# How side-chain swaps shape a minibinder for a Carnobacteriaceae thioredoxin-like protein

The target is a thioredoxin-like fold domain-containing protein from Carnobacteriaceae, or possibly one domain of it.

Target sequence: MDISKIKASEVGTTFGIKIGEDKAPVKVIEFINLRCPYCRKWHDLSKDVLAKYVADGKIQRIVKHFDKEKPSLQKGNVAHHHIDYSDQQKAVTTIDYLYDHQDDWGDLENTEVANYVEKTLGLADQPNEKEIKGIIAEAEAANIFFVPTVIIGEHIFDEHSTTAELTELIEAELAK

Starting 70-residue minibinder: GAVQRWRGYLKRVEPRDEEDFDDDLPRALFYAANDIGLSPAEKAQVEVLIKESFARKRVEVRRRAAEAAQ

In silico complex, binder last:
């Protein structure tokens, strides 16, 4: 029964890759998994629009790599454990690359996904335990089960939105 | 308005197979229930639209599966 209500008040800015200024008036909070094809669709649909708002100091993206138990998404968990949360520019480049090449690594066995990321991108396995556990606990508290789940203010949506709808929502939040 | 946005959303949802369908239906219902831009009456209306749309999508998913088995 709890799957019908997301508790947006349980979602925060402590964990995740932060893209843009902390003082930005609008937060775009994104629960994603790098192996999810729908998250790739969200990434592709949104990145140019969001980059413009980030550059203008109007939004900050908070990208939360959500470890999931579903076997296909466990491949994404492996990739998430290689993201450097202290280096925003490198994290963005890594995320772009992994989505663009999802078909190359997304069906590999878990250990082979690790080998792919380490050899192709030169990334080391990183513990990231506080980030990973923090994001899982936050999603559980907020009743977030699906990826992608995107939260702007109290509005919740996914990869089926259009760039026009996304723009309209951001502008409405900025006008408050 | 908000109901019309949901009609557009449903036209863009196109599950490719049973796995997509089993994910897409509960996701749509979940997001509609959490859409604060919908009044309670509009949420009930959208829930009906989702169920009707996915009934048609299920037929299409099964048709594709039958074609792939030939």
């Amino acid at each position: 029964m709890d799957i019908s209500k997301i508790k947006a008040s349980e979602v925060g800015t402590t964990f995740g890759i932060k893209i843009g200024e902390d003082k930005a008036p609008v937060k775009v909070i994104e629960f994603i998994n790098l192996r999810c094809p729908y998250c790739r669709k969200w990434h592709d649909l949104s990145k140019d629009v969001l980059a413009k708002y980030v550059a203008d100091g109007k939004i900050q993206r908070i990208v939360k790599h959500f470890d999931k138990e579903k076997p296909s998404l466990q491949k994404g968990n492996v990739a998430h454990h290689h993201i450097d949360y202290s280096d925003q520019q490198k994290a963005v480049t890594t995320i772009d690359y992994l989505y663009d090449h999802q078909d190359d690594w997304g069906d590999l066995e878990n250990t082979e996904v690790a080998n792919y990321v380490e050899k192709t991108l030169g990334l080391a396995d990183q513990p990231n335990e506080k980030e990973i556990k923090g994001i899982i606990a936050e999603a559980e508290a907020a009743n977030i089960f699906f990826v992608p789940t995107v939260i702007i203010g109290e509005h919740i949506f996914d990869e089926h939105s259009t760039t026009a709808e996304l723009t309209e929502l951001i502008e409405a939040e900025l006008a408050k | 308005g908000a109901v019309q946005r949901w009609r557009g959303y449903l036209k863009r949802v196109e599950p490719r197979d049973e796995e997509d369908f089993d994910d897409d239906l509960p996701r749509a219902l979940f997001y509609a229930a959490n859409d604060i831009g919908l009044s309670p009456a509009e949420k009930a209306q959208v829930e009906v639209l989702i169920k009707e749309s996915f009934a048609r999508k299920r037929v299409e998913v099964r048709r594709r599966a039958a074609e792939a088995a030939q």

The target's site includes a strand (H155, I156, F157) followed by an acidic loop (D158, E159, H160). Other loops supply hydrophobic I6 and F146 and basic K70, while helices contribute Y38 and E165. The binder meets this surface with its first two helices and the loop after helix 2.

All structures and binding outcomes here are computed, not measured. Each mutant is compared with the parent, meaning the best design so far, and every swap is in the binder.

## The helices facing target Y38 and the acidic loop

The first mutant is D24Y, at a helix 2 aspartate that only grazes target Y38. It ranks lower than the parent. The mutant cannot be placed reliably on the target, so its contacts offer no explanation.

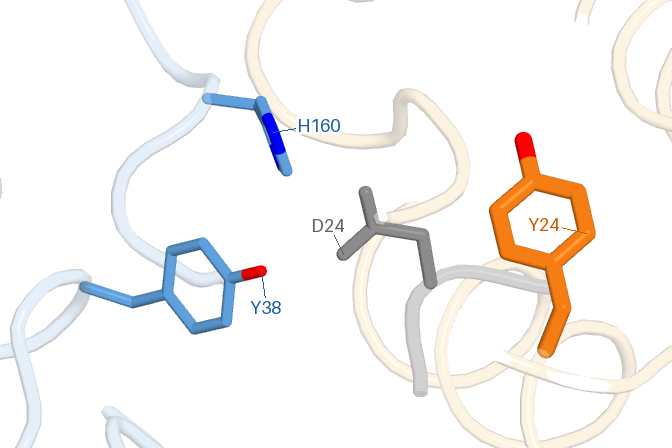
D24Y is overlaid on the parent's pose, with the old side chain in gray, the new one in orange, and target Y38 and H160 in blue. These views use one predicted model apiece and draw its polar contacts as dashes; only those that persist from model to model count as bonds in the text.

Y9A removes a helix 1 ring that rests against target H160. Predicted binding is about unchanged, and the parent stays. Alanine still touches H160, which suggests that the ring is dispensable. Elsewhere, binder R27 loses its salt bridge to target D158, and binder Y31 trades a hydrogen bond with target T149 for one with the V147 backbone.

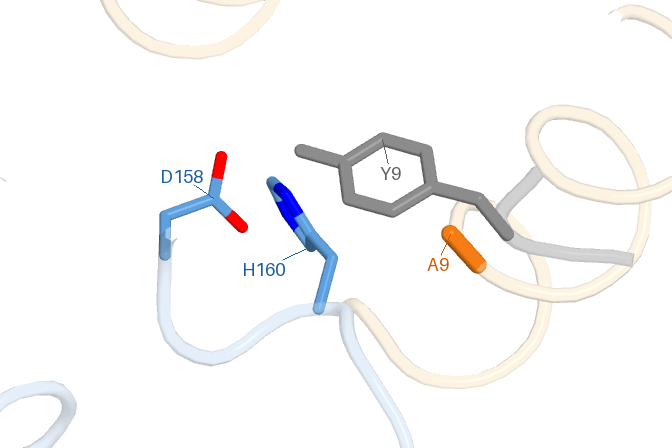
Y9A is shown with target D158 and H160.

R27Y replaces a helix 2 arginine that lies against target Y38 and F146 and forms salt bridges with D158 and E159. The swap is predicted to diminish binding. No dependable complex emerges, but a neutral ring would be unable to keep the charge pairing.

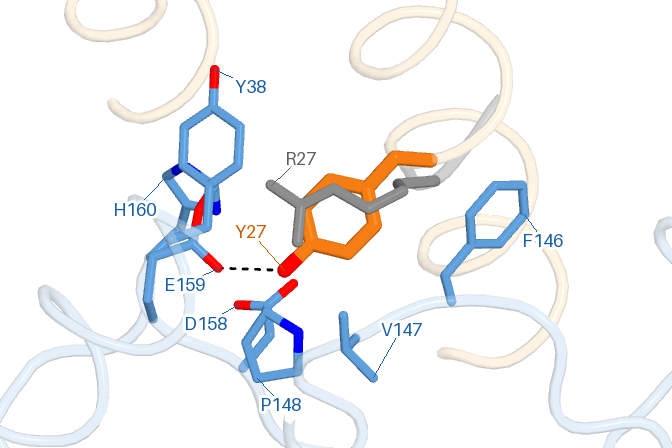
R27Y appears among target Y38, F146, D158 and E159.

R27K+F30I+Y31L changes that arginine and two aromatics on the same helix. Binder F30 contacts target I3, I6, F145 and F146, while binder Y31 touches target D158 and hydrogen-bonds to T149 and the P148 backbone. The combination is computed to be unfavorable. Its placement is uncertain, and the loss cannot be assigned to any one swap.

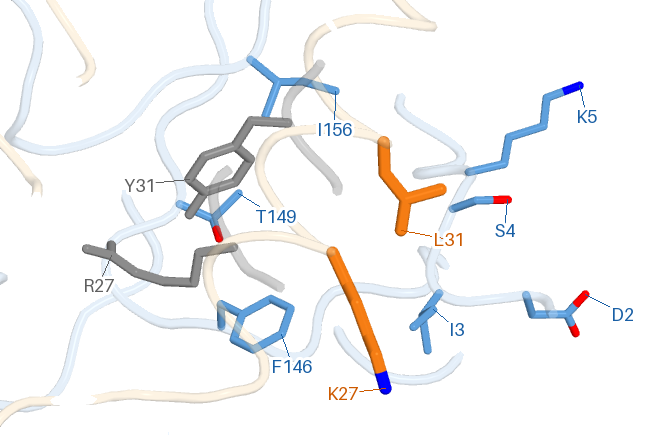
Y31L and R27K are overlaid on the parent's pose near target I3, F146, T149 and I156.

D24N turns the aspartate at the edge of target Y38 into its amide. This mutant is a poorer predicted binder, with no clear docking geometry. Since asparagine and aspartate are similar in size, bulk alone seems unlikely to explain the results at this position.

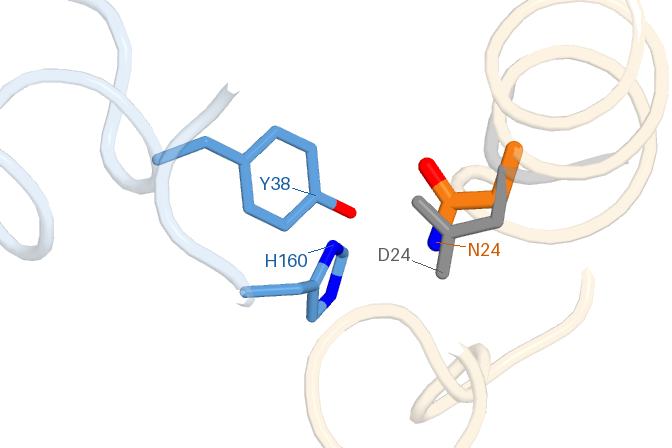
D24N is superimposed on the parent's pose beside target Y38 and H160.

R27T puts a short, branched residue in place of the arginine that reaches target D158 and E159. It ranks lower. The new contacts are unresolved, though lost positive charge is a plausible cause shared with R27Y.

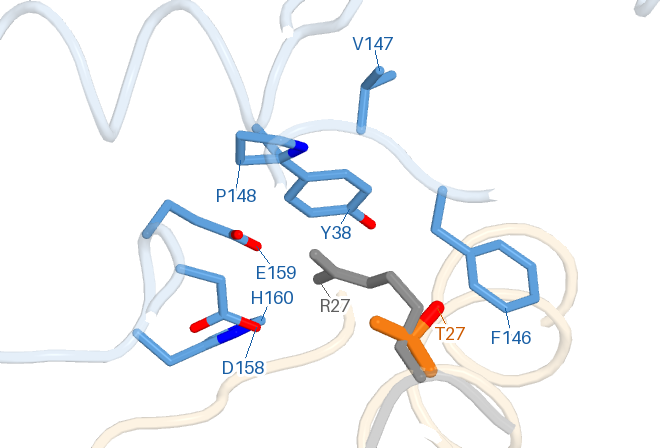
R27T is shown with target Y38, F146, D158 and E159.

## The ends of helix 2 and the loop before it

N34L alters the far end of helix 2, where asparagine touches target K5 and I6 and hydrogen-bonds to the I6 backbone. The swap is computed to be unfavorable. No trustworthy pose is available, but leucine's side chain cannot hydrogen-bond and might leave that backbone without a partner.

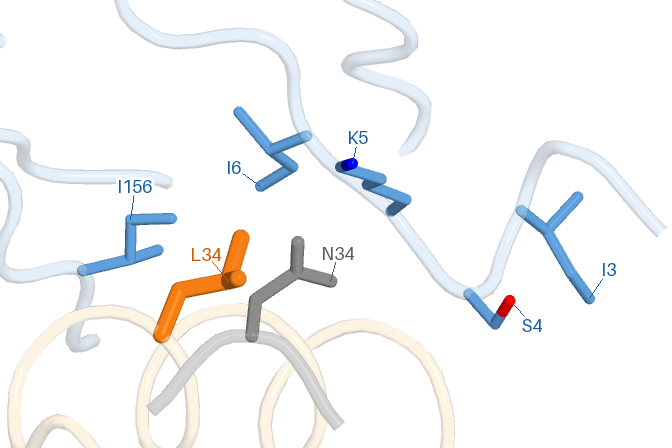
N34L is laid onto the parent's pose near target S4, K5 and I6.

At the other end of the helix, E19L replaces a glutamate paired with target K70. It is predicted to diminish binding. The binder's position becomes uncertain, and losing the salt bridge is the likely cost.

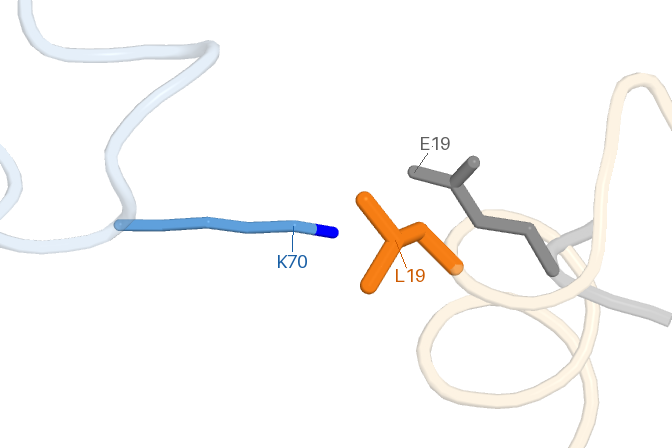
E19L is shown opposite target K70.

V13R changes a valine in the loop after helix 1 that has no persistent target contact. The result is a poorer predicted binder. Without a well-defined complex the cause stays open, but adding positive charge near an acidic loop evidently does not guarantee a gain.

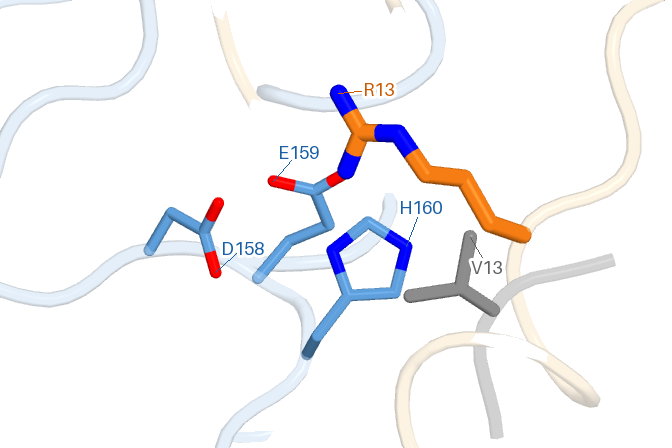
V13R appears beside target D158, E159 and H160.

## Along helix 2, from the target strand to K70

Y31L, now on its own, replaces the tyrosine that hydrogen-bonds to target T149 and the P148 backbone. It is predicted to boost binding greatly and becomes the parent. Leucine settles against target I156, F157 and D158, while binder F30 loses contact with target F145.

A compact hydrophobic side chain probably fits the strand well enough to outweigh the lost hydrogen bonds, which often yield little because polar groups must shed water to form them. The earlier triple's loss therefore seems to involve R27K, F30I or both.

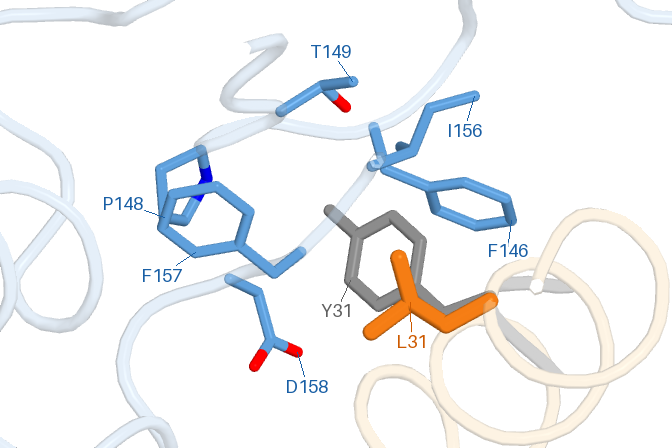
Y31L is shown with target P148, T149, I156, F157 and D158.

Next comes D23E+R27E+N34R. In this parent, binder D23 hydrogen-bonds to target Y38 and pairs with K70, binder R27 bridges to the acidic loop, and binder N34 touches target I6 and I156. The mutant ranks far lower and has no reliable placement. Glutamate facing target D158 and E159 could be repelled, though the other swaps may contribute.

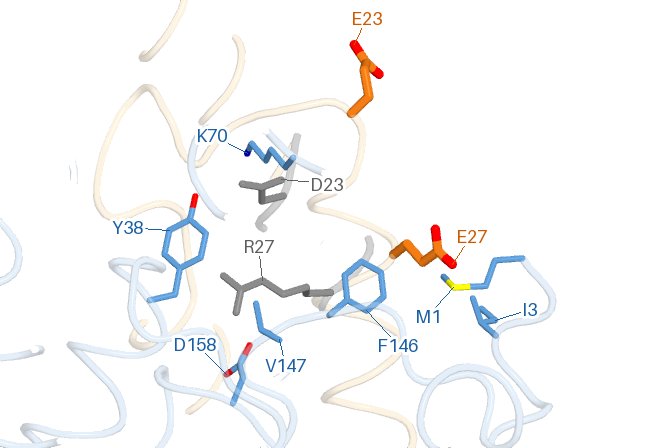
R27E and D23E are overlaid on the parent's pose near target Y38, K70, F146 and D158.

G37D adds a side chain in the loop after helix 2, where glycine makes no lasting target contact. It is computed to be strongly unfavorable. The bound arrangement is unresolved, so contacts do not explain the drop.

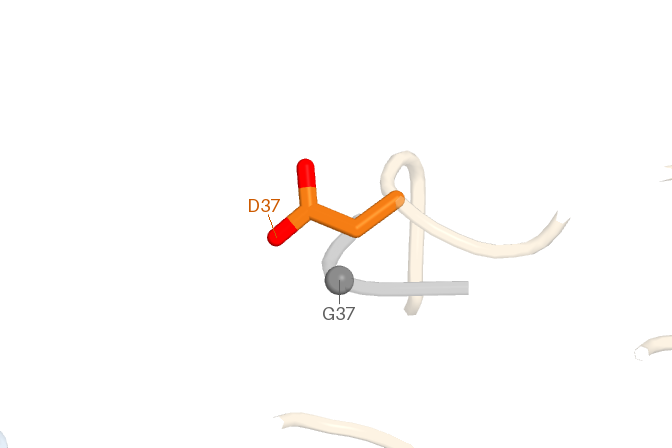
G37D is laid onto the parent's pose, with no target residue close enough to draw.

R27L offers a hydrophobic replacement for the arginine lying across target Y38 and F146. This is a far poorer predicted binder, without a convincing pose. Leucine could in principle touch those rings, so the result again points to the salt bridges with target D158 and E159.

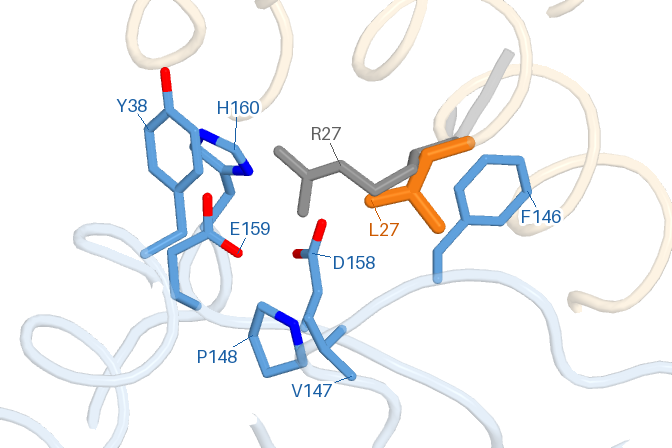
R27L appears among target Y38, F146, D158 and E159.

D20M replaces an aspartate early in helix 2 that hydrogen-bonds to target Y38. The swap is predicted to diminish binding sharply. Its contacts cannot be established, but methionine is a weak hydrogen-bond acceptor and probably a poor partner for the tyrosine hydroxyl.

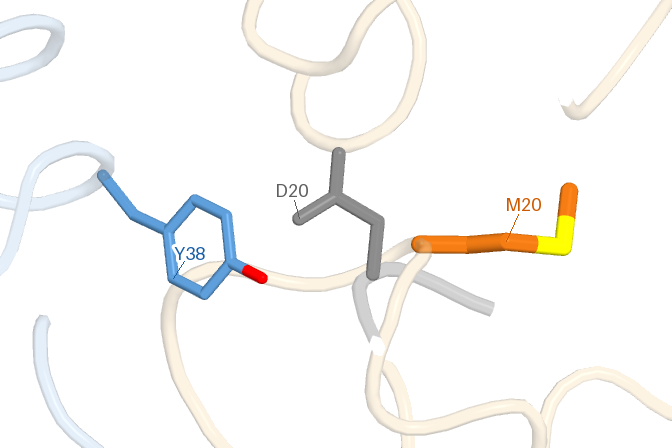
D20M is superimposed on the parent's pose beside target Y38.

E19Y+L31A+N34I changes the glutamate paired with target K70, the leucine on the target strand and the asparagine beside target I6. The mutant ranks far lower. It finds no well-supported position, and the loss of charge, hydrophobic bulk or the amide could each play a part.

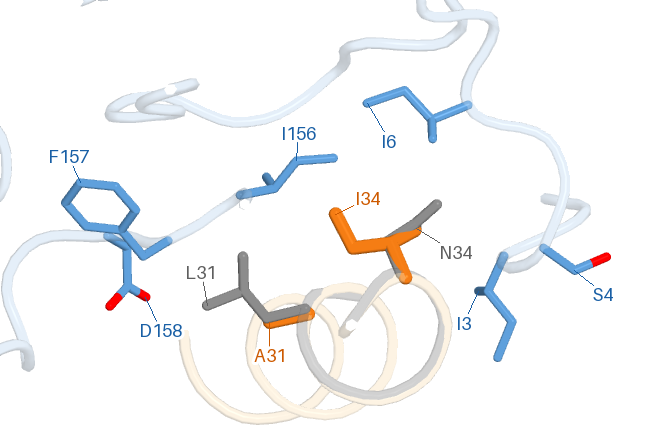
N34I and L31A are overlaid on the parent's pose near target I6, I156, F157 and D158.

## Helix 2 and the loop facing target H155

I36P replaces a loop isoleucine that rests on target E154 and H155. It is computed to be favorable and is carried forward. Proline touches the same residues, so the contacts do not account for the gain. One possibility is that its ring restricts the backbone to a shape suited to the target.

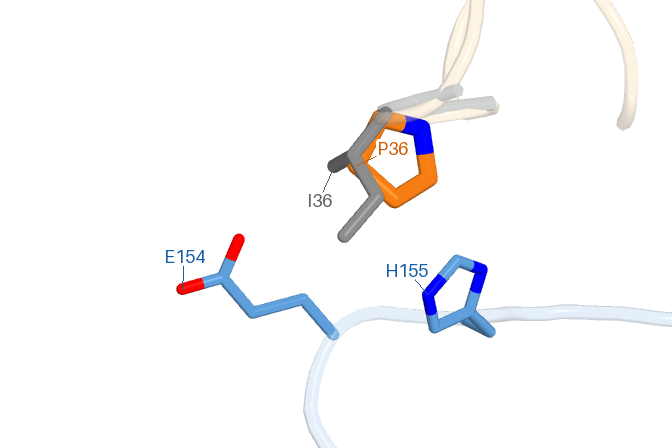
I36P is shown against target E154 and H155.

R27V+L31Y+N34Y restores tyrosine at the position facing the target strand and changes a neighbor on either side along the helix. In this parent, binder R27 supplements its salt bridges with a hydrogen bond to the target V147 backbone, and binder N34 bonds to the backbone of target S4 and I6. The mutant is a much poorer predicted binder. Its geometry is uncertain, but the result agrees with the preferences seen separately at these positions.

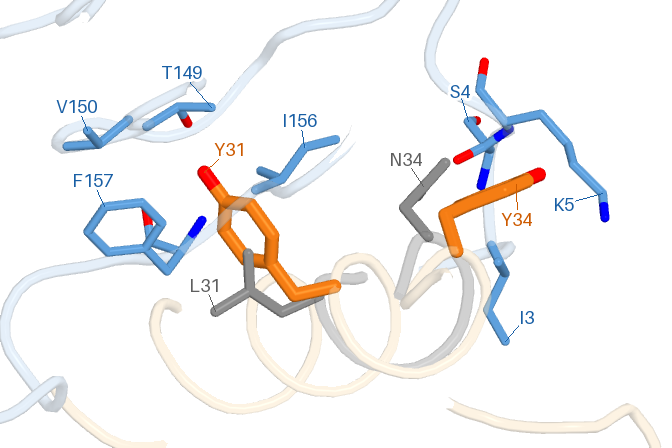
N34Y and L31Y are laid onto the parent's pose near target S4, K5, T149 and I156.

D24Q+F30V+G37D replaces an aspartate now close to the like-charged target E159, a phenylalanine touching target F146, and the loop glycine with no regular contact. The combination is predicted to boost binding and becomes the parent. Binder Q24 lies against target Y38, V30 meets target I6, and D37 touches and hydrogen-bonds to target H155. Meanwhile, binder D23 loses its hydrogen bond to target Y38 and its salt bridge to K70, and binder N34 leaves target I156.

Reduced repulsion and the new contacts may all help, but no swap can take the credit. G37D alone is strongly unfavorable in the earlier prediction, and D24N also removes the charge yet ranks lower. These effects probably depend on the exact side chain and its neighbors, perhaps including binder P36.

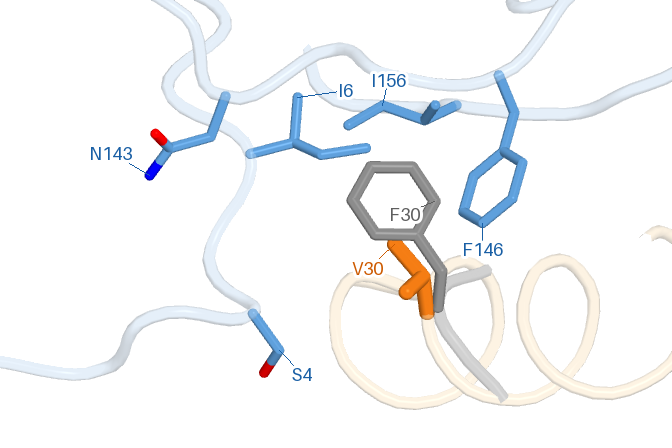
F30V is shown with target S4, I6, F146 and I156.

## The whole interface

The best design overall carries D24Q+F30V+Y31L+I36P+G37D. It ranks far higher than the start, and its interface is predicted with confidence.

Final sequence: GAVQRWRGYLKRVEPRDEEDFDDQLPRALVLAANDPDLSPAEKAQVEVLIKESFARKRVEVRRRAAEAAQ

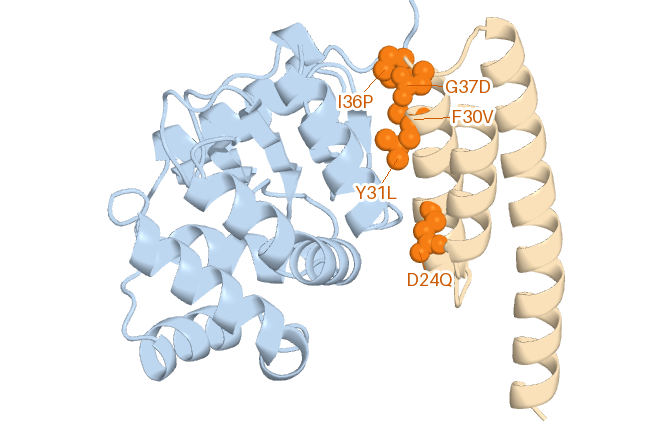
The final complex has the target in pale blue and the binder in pale orange, with side chains that differ from the start as orange spheres.

The predictions favor an interface carried by binder helix 2. At its center, they prefer arginine at 27 to pair with target D158 and E159, and leucine over tyrosine at 31 to cover target I156 and F157. Toward its ends they favor polar partners: E19 for target K70, D20 for target Y38, and N34 for the backbone around target I6.

In the following loop, proline is preferred at binder position 36. Q24, V30 and D37 are supported only as a set, while position 9 on helix 1 tolerates alanine. The swaps to avoid are those that take the positive charge from 27 or make 19, 20 or 34 hydrophobic, along with V13R, D24Y, D24N, and G37D on its own.